Designing a minibinder against Stenotrophomonas NudE

The target is NudE, an ADP compounds hydrolase from Stenotrophomonas.

Target sequence, possibly one domain of the protein: MSRLNTILRLPVIHRADATELGPYCLEQVHLEFANGERRLYERLHTRSPGSVIIAAMPDPHTVLLIREYAVGTHRYELGLPKGRMDPGESILEAANRELKEEVGMGAKVMRYLRPLTLAPTYMSNAIHLVLAEDLYPERLPGDEPEELEVVPWQLDRLHELALREDCSEACSIASLFIVREVMRERGG

The site is made mostly of strands and loops, and it mixes hydrophobic side chains with charged ones. The binder is a helical protein of 67 residues that meets it mainly through helices 1 and 3.

Starting binder sequence: NQRRKDEVLEALGLKAVLLRFEQGGNVTPAAADELLAYARREMRANGFTEAEVEEQVAALREFLFRQ

Computed backbone of the complex, before any changes:
């Protein structure tokens, strides 16, 4: 008895012409799709490890948000702490460091949940969602021009948060709902 | 610091990719000059040396006009 498999075939990358821009590459990617169509796509590519976004929970019902000025929207945006990984850091090391820098807390328990993308049409970067628990006070100096306000929020009130005008970052919102579902599965 | 410099380069790289997309791969000299002038200002404001600025501006220019 034969098995018929549906095979999802990615386009073949025949060549990527790259111009280096620091740790990034501005790439022209020469593609051939499974149907024989050829396209030239352009992207900002990186081999760097990416970024982390941290859901720090002081208890099973509460997550810590930060309020930080975002020049793109010219607003103070309410969202999760996040930041770039340094070379050589693991995901969990970067998450704990960023939490200490932005929130002034470390965590004794951390769990990597999954990667997310920001703009996969144009950029290859990823942001890694980390759940942080068993928090303890520890502050590292950060880059921010002003101290960030830490805002505790109830996971059961995420629907209110997601409709606020000052909470608009899709990655923070998606991460929060992922974490709420993770916590609900623990509690039954 | 290096993370801030990397953020600047990411933003500039994305602007370059989007400019080529918007102009169908035929970026006008005027649009390129505007982006490159902005890039110089942003890099200088964020601690890049003049050698670093010239290197990165050259990379952006090469990409913007690549056939």
């Amino acid at each position: 008895m034969s098995r018929l498999n549906t095979i999802l075939r990615l386009p073949v990358i025949h060549r990527a012409d790259a111009t280096e821009l620091g740790p990034y590459c501005l790439e022209q990617v020469h593609l051939e799709f499974a149907n024989g169509e050829r396209r030239l796509y352009e992207r900002l590519h990186t081999r760097s490890p990416g970024s982390v976004i941290i859901a720090a929970m002081p208890d099973p019902h509460t997550v810590l948000l930060i309020r930080e000025y975002a020049v793109g929207t010219h607003r103070y945006e309410l969202g999760l702490p996040k930041g770039r990984m340094d070379p050589g850091e693991s995901i969990l090391e970067a998450a704990n460091r960023e939490l200490k820098e932005e929130v002034g807390m470390g965590a004794k328990v951390m769990r990597y949940l999954r990667p997310l993308t920001l703009a996969p049409t144009y950029m290859s970067n990823a942001i890694h969602l980390v759940l942080a628990e068993d928090l303890y006070p520890e502050r590292l100096p950060g880059d921010e021009p002003e101290e960030l306000e830490v805002v505790p929020w109830q996971l059961d009130r995420l629907h209110e948060l997601a409709l606020r005008e000052d909470c608009s970052e899709a990655c923070s919102i998606a991460s929060l709902f992922i974490v709420r579902e993770v916590m609900r599965e623990r509690g039954g | 610091n290096q993370r801030r410099k990397d953020e600047v380069l990411e933003a500039l790289g994305l602007k370059a990719v989007l400019l080529r997309f918007e102009q169908g791969g035929n970026v006008t000299p005027a649009a390129a000059d505007e982006l490159l002038a902005y890039a110089r200002r942003e890099m200088r404001a964020n601690g890049f040396t003049e050698a670093e600025v010239e290197e990165q501006v050259a990379a952006l220019r090469e990409f913007l006009f690549r056939q």

All structures and binding outcomes here are predictions, with no affinity measurements behind them. Each mutant is compared with the parent sequence, meaning the best design up to that point, and every mutation is in the binder.

What happens when Gln56, in helix 3, is changed to Glu?

Result: The mutant is expected to be a much weaker binder and is not kept. Gln56 rests against target Leu21 and hydrogen-bonds to the backbone of target Gly22. Glutamate has a similar shape but is charged and lacks the amide hydrogen donor, which may explain the loss. The mutant cannot be placed reliably, so its contacts are unknown.

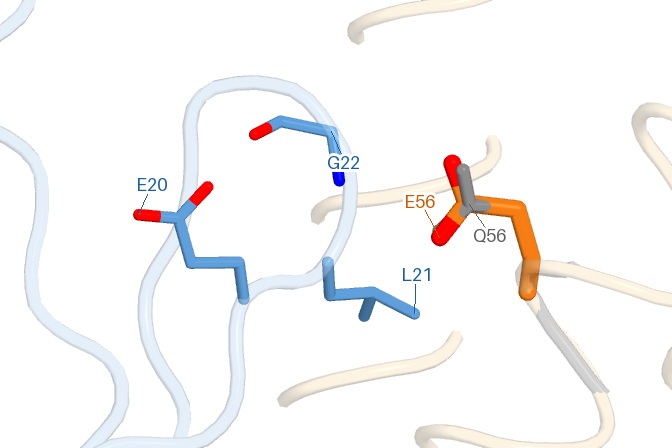
Gln56 to Glu laid onto the parent's pose, with the old side chain gray, the new one orange, and target Glu20, Leu21 and Gly22 blue. Throughout, dashed lines are the polar contacts of just the one model drawn; the text goes by what most predictions agree on, which may be fewer bonds.

How do Glu7 to Asn, in helix 1, and Phe63 to His, in helix 3, fare together?

Result: The pair comes out far behind in the prediction and is dropped. In the parent, Glu7 lies against target Arg84, and Phe63 against target Leu26 and Glu42. Removing a negative charge near arginine or making the ring more polar could each hurt, but the mutant has no dependable pose, and neither mutation is tested alone.

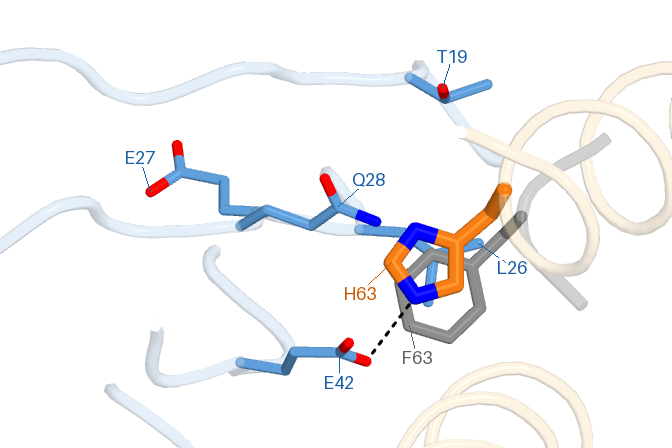
Phe63 to His near target Leu26, Gln28 and Glu42.

What does Arg20 to Lys do in helix 1?

Result: Predicted binding is about unchanged, and the parent sequence stays. Lysine keeps arginine's packing and salt bridge with target Glu42, suggesting that either long, positive side chain serves. Binder Arg66 also gains a backbone hydrogen bond with target Gln28.

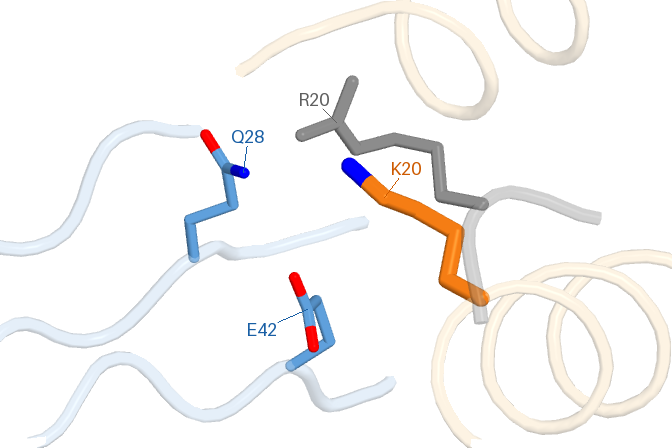
Arg20 to Lys beside target Gln28 and Glu42.

What follows from Glu7 to Asp with Phe63 to Tyr?

Result: This is a better predicted binder, and it becomes the parent sequence. Asp7 forms a salt bridge with target Arg84, which Glu7 only leaned against. Tyr63 keeps the ring on target Leu26 and now hydrogen-bonds to target Glu42, as its hydroxyl allows. Either new interaction could account for the gain, which comes although binder Asp6 loses a backbone hydrogen bond with target Tyr24.

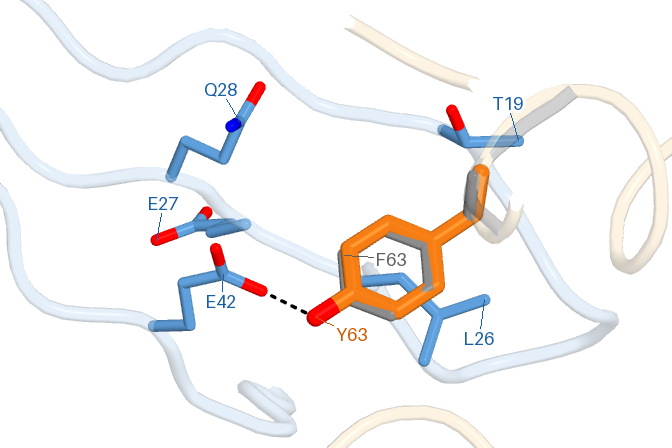
Phe63 to Tyr near target Leu26, Gln28 and Glu42.

How does Phe21 to Arg, in helix 1, compare?

Result: The mutant comes out ahead in the prediction and is carried forward. Phe21 has no consistent contact with the target, whereas Arg21 lies against target Glu42 and Tyr122. Its reach and positive charge plausibly suit this acidic and aromatic patch. Elsewhere, binder Arg3 loses its salt bridge to target Glu101, and binder Asp6 its contact with target Arg84.

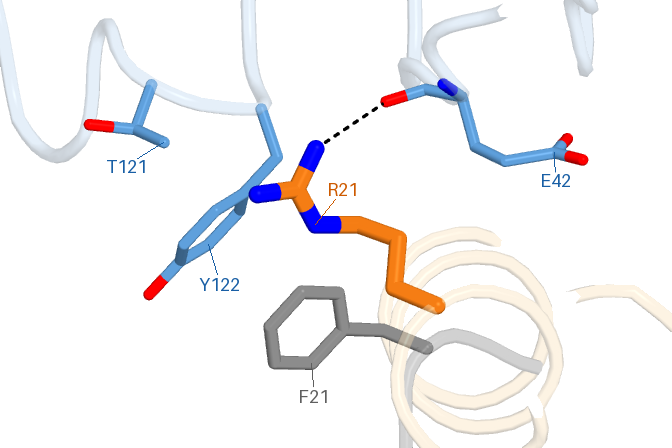
Phe21 to Arg beside target Glu42, Thr121 and Tyr122.

What about Leu60 to Phe, in helix 3, with Arg66 to Met, in the loop beyond it?

Result: The mutant is a poorer predicted binder and is set aside. Phe60 keeps the contact with target Leu21 and adds target Leu26. Met66 still touches target Gln28 but loses arginine's hydrogen bonds to target Thr19 and the backbone of target Asp17. That loss may outweigh the extra packing, though the bulkier Phe60 could also be responsible.

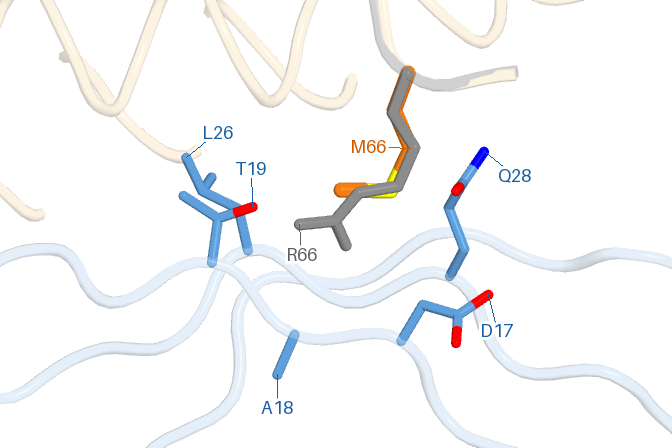
Arg66 to Met near target Asp17, Thr19 and Gln28.

What is the effect of Asp6 to Thr with Asp7 to Glu, both in helix 1?

Result: The prediction is roughly level, so the parent sequence remains. Position 6 trades target Pro23 for target Tyr24, and Glu7 only grazes target Arg84, without the salt bridge. That bridge therefore seems dispensable, unless Thr6 compensates for it.

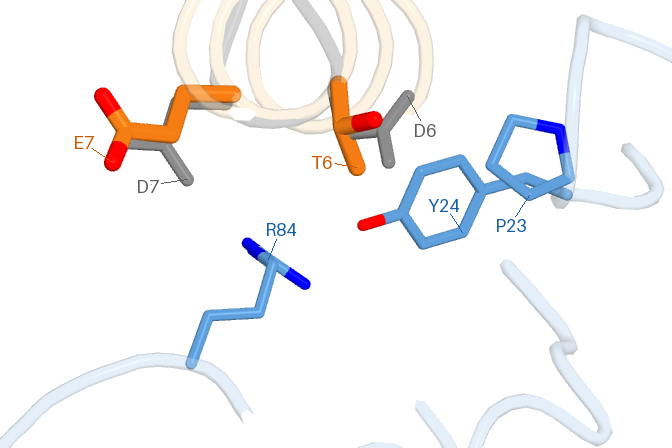
Asp6 to Thr and Asp7 to Glu with target Pro23, Tyr24 and Arg84.

How does the design respond to Leu9 to Glu in helix 1?

Result: It is expected to be a far weaker binder, and Leu9 stays. Leucine contacts target Leu21 and Tyr24, while glutamate keeps only the tyrosine. A charge probably sits poorly on this hydrophobic patch, and a new salt bridge from binder Arg3 to target Asp143 does not make up the difference.

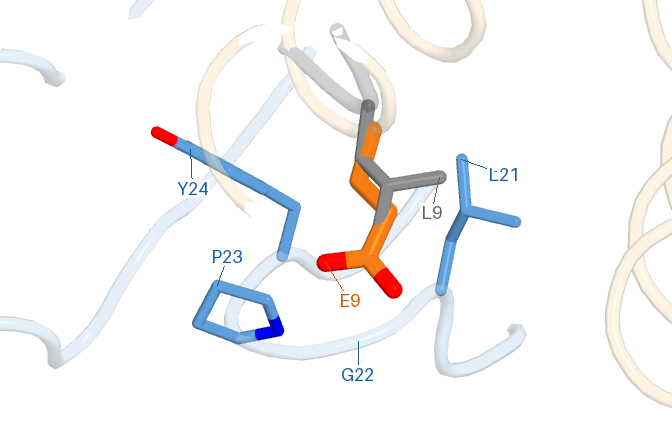
Leu9 to Glu beside target Leu21 and Tyr24.

And how does it respond to Leu9 to Phe?

Result: The mutant about ties with the parent sequence in the prediction and is not adopted. The ring keeps target Leu21 and Tyr24 and spreads onto target Gly22 and Pro23. Hydrophobic character appears to matter more here than the extent of contact.

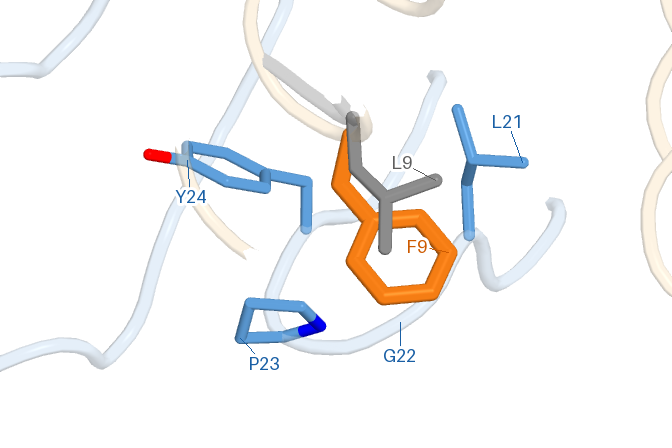
Leu9 to Phe with target Leu21, Gly22, Pro23 and Tyr24.

What happens with Glu10 to Ile, midway along helix 1?

Result: This mutant falls far behind in the prediction and is discarded. Glu10 hydrogen-bonds to target Tyr24 and Asn125 and forms a salt bridge with target Arg84. Isoleucine sits against target Tyr24, Leu44 and Met123 but cannot make those polar bonds, which likely explains the drop. Binder Asp6 also takes over binder Asp7's salt bridge to that arginine.

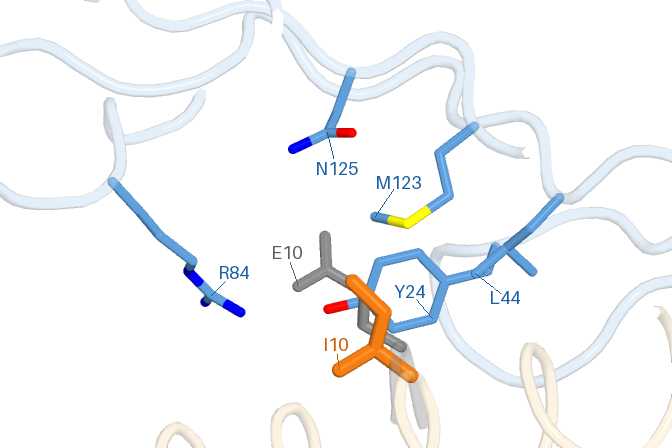
Glu10 to Ile among target Tyr24, Leu44, Arg84, Met123 and Asn125.

How do Leu18 to Phe, in helix 1, and Leu60 to Val fare together?

Result: The mutant is expected to be a weaker binder, so both leucines stay. Position 18 still meets target Tyr122, and position 60 target Leu21, while binder Leu12 and Leu14 gain some packing. These contacts do not explain the decline. Valine's lower helix propensity is one possibility, but neither mutation is isolated.

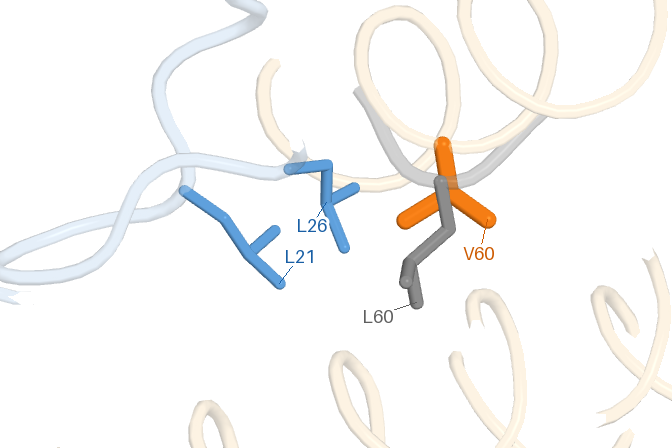
Leu60 to Val beside target Leu21 and Leu26.

What does Asp6 to Pro do?

Result: Predicted binding hardly moves, and Asp6 is retained. Proline touches target Arg84 in place of target Pro23, and binder Arg3 loses its contact with that arginine. Proline may be tolerated because it lies near the start of the helix.

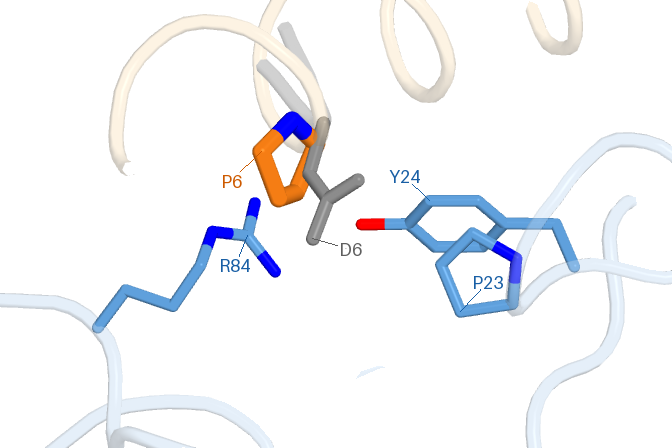
Asp6 to Pro near target Pro23, Tyr24 and Arg84.

What comes of Asp6 to Glu with Val17 to Thr, both in helix 1?

Result: The pair gives a much poorer predicted binder and is dropped. In the parent, Asp6 touches target Pro23, and Val17 nestles against target Glu42, Arg43 and Leu44. No trustworthy pose emerges for the mutant. Since position 6 has tolerated other changes, suspicion falls on threonine's hydroxyl replacing a packed methyl group, but this remains an inference.

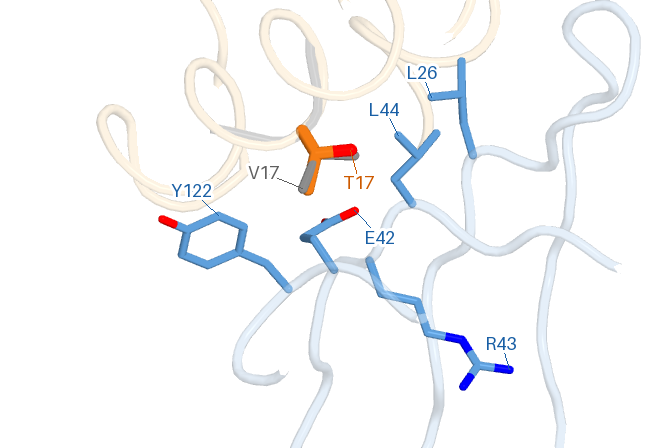
Val17 to Thr laid onto the parent's pose near target Glu42, Arg43 and Leu44.

How does Glu10 to Asp compare with the parent sequence?

Result: It comes out far behind in the prediction and is not kept. Aspartate retains the charge and the contact with target Tyr24, but loses the hydrogen bonds, the salt bridge to target Arg84 and the packing against target Met123. Being one methylene shorter, it apparently cannot reach its partners.

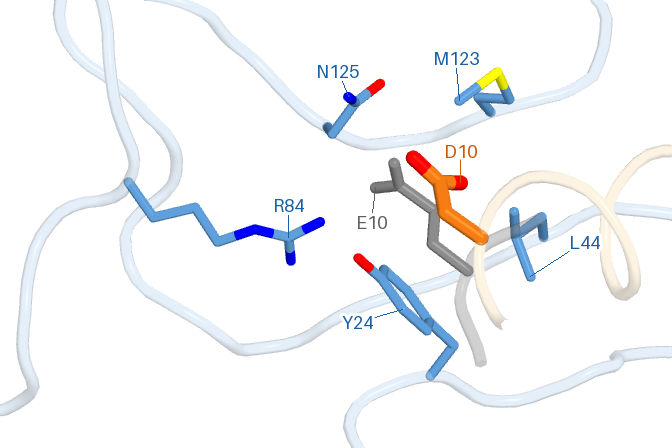
Glu10 to Asp with target Tyr24, Arg84, Met123 and Asn125.

What about Leu9 to Met with Tyr63 to Phe?

Result: A weaker binder is expected, and the parent sequence stands. Met9 keeps leucine's partners and adds target Pro23. Phe63 lies against target Leu26 and Glu42 but has no hydroxyl to bond with the glutamate, and binder Gln56 slips off target Leu21. Because position 9 accepted another hydrophobic residue, the missing hydroxyl is the likelier cause, though it is not tested alone.

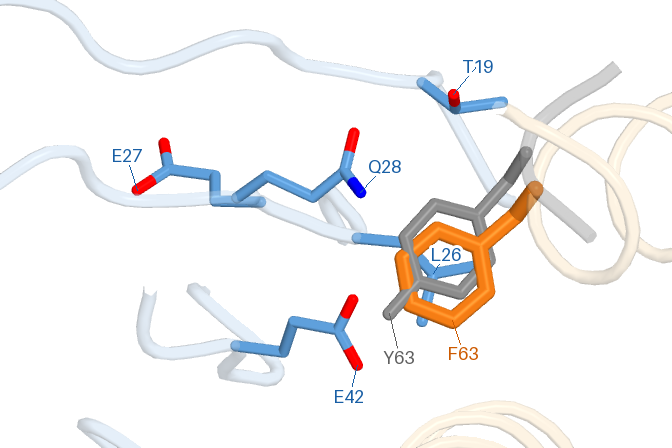
Tyr63 to Phe near target Leu26, Gln28 and Glu42.

What is the effect of Glu10 to Pro?

Result: The mutant is a far poorer predicted binder, so Glu10 remains. Proline keeps only the packing against target Tyr24. As with isoleucine and aspartate, the lost polar network is the probable reason, and proline may also distort the middle of the helix.

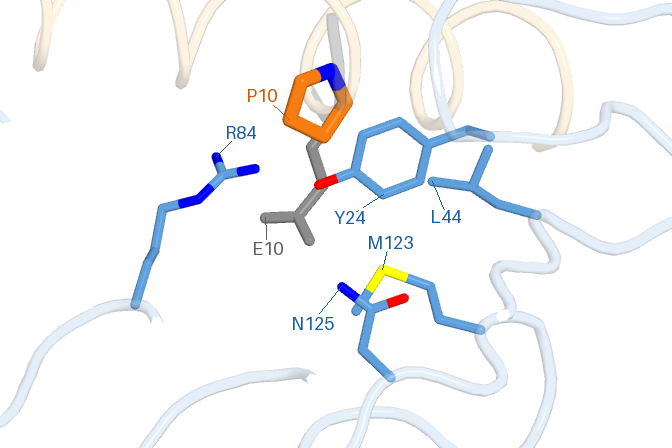
Glu10 to Pro with target Tyr24, Arg84, Met123 and Asn125.

What happens with Leu14 to Ala in helix 1?

Result: The mutant is expected to be a stronger binder and becomes the parent sequence. Leu14 presses against target Tyr122 and Met123, whereas alanine only brushes these and target Leu44. Binder Val17 now reaches target Tyr122. The small, helix-favoring residue may let its neighbors settle better, although the contacts alone do not establish this.

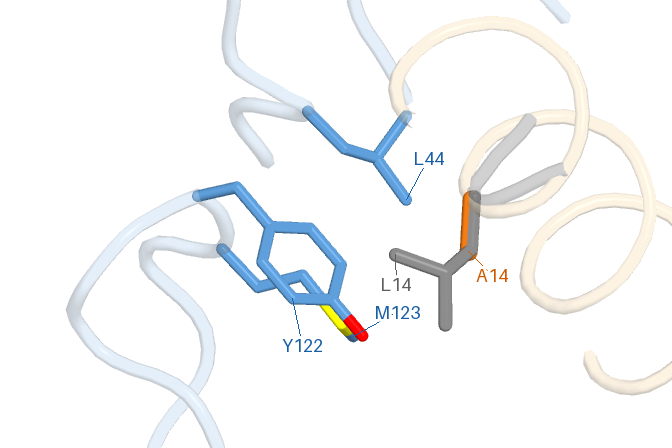
Leu14 to Ala beside target Leu44, Tyr122 and Met123.

How does Leu60 to Asn fare?

Result: It lands far behind in the prediction, and Leu60 is kept. Leucine rests on target Leu21, while asparagine makes only glancing contact with target Leu21 and Leu26. Binder Gln56 also loses its hydrogen bond to the backbone of target Gly22. A polar side chain probably fails to hold helix 3 against this hydrophobic surface.

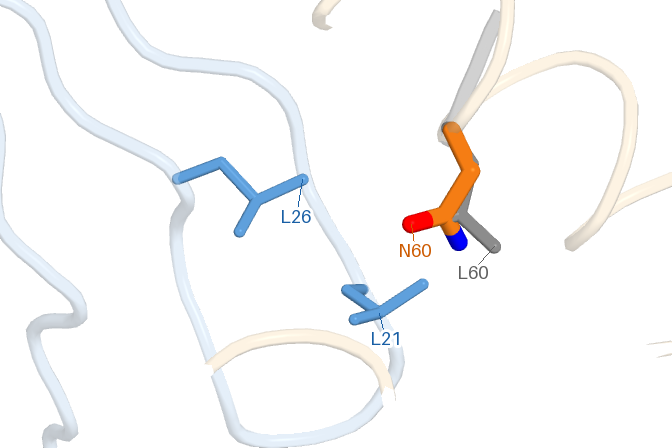
Leu60 to Asn beside target Leu21 and Leu26.

The best design overall carries Glu7 to Asp, Leu14 to Ala, Phe21 to Arg and Phe63 to Tyr. It is a far better predicted binder than the starting design, and its interface is modelled with confidence.

Final binder sequence: NQRRKDDVLEALGAKAVLLRREQGGNVTPAAADELLAYARREMRANGFTEAEVEEQVAALREYLFRQ

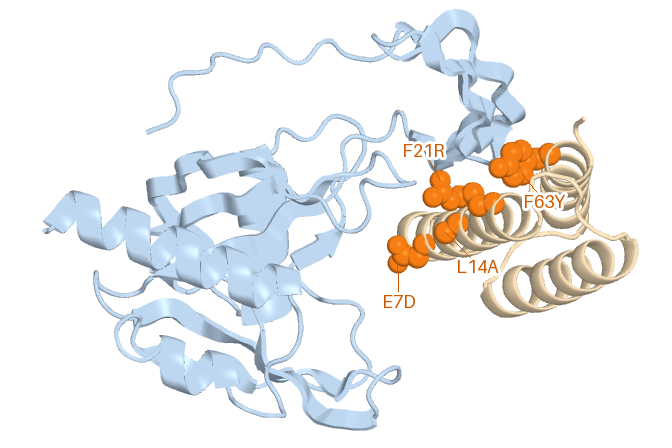
The whole final complex, with the target pale blue, the binder pale orange and the side chains that differ from the start as orange spheres.

On binder helix 1, the predictions favor glutamate at position 10, with the length and charge to engage target Tyr24, Arg84 and Asn125. They favor a hydrophobic residue at 9 against target Leu21 and Tyr24, alanine over leucine at 14, and probably a nonpolar valine at 17. Near target Glu42 they favor long, positive side chains: arginine or lysine at 20 and arginine at 21. Positions 6 and 7 appear more forgiving.

On helix 3 and the following loop, they favor glutamine at 56 for the backbone of target Gly22 and leucine at 60 for target Leu21. Paired mutations also point, less firmly, to tyrosine at 63, spanning target Leu26 and Glu42, and arginine at 66, bonding to target Asp17, Thr19 and Gln28. The predictions argue against negative charge at 9 or 56, a small polar residue at 60, and a shorter or nonpolar side chain at 10. Extra hydrophobic bulk brings no predicted gain in the mutants that add it.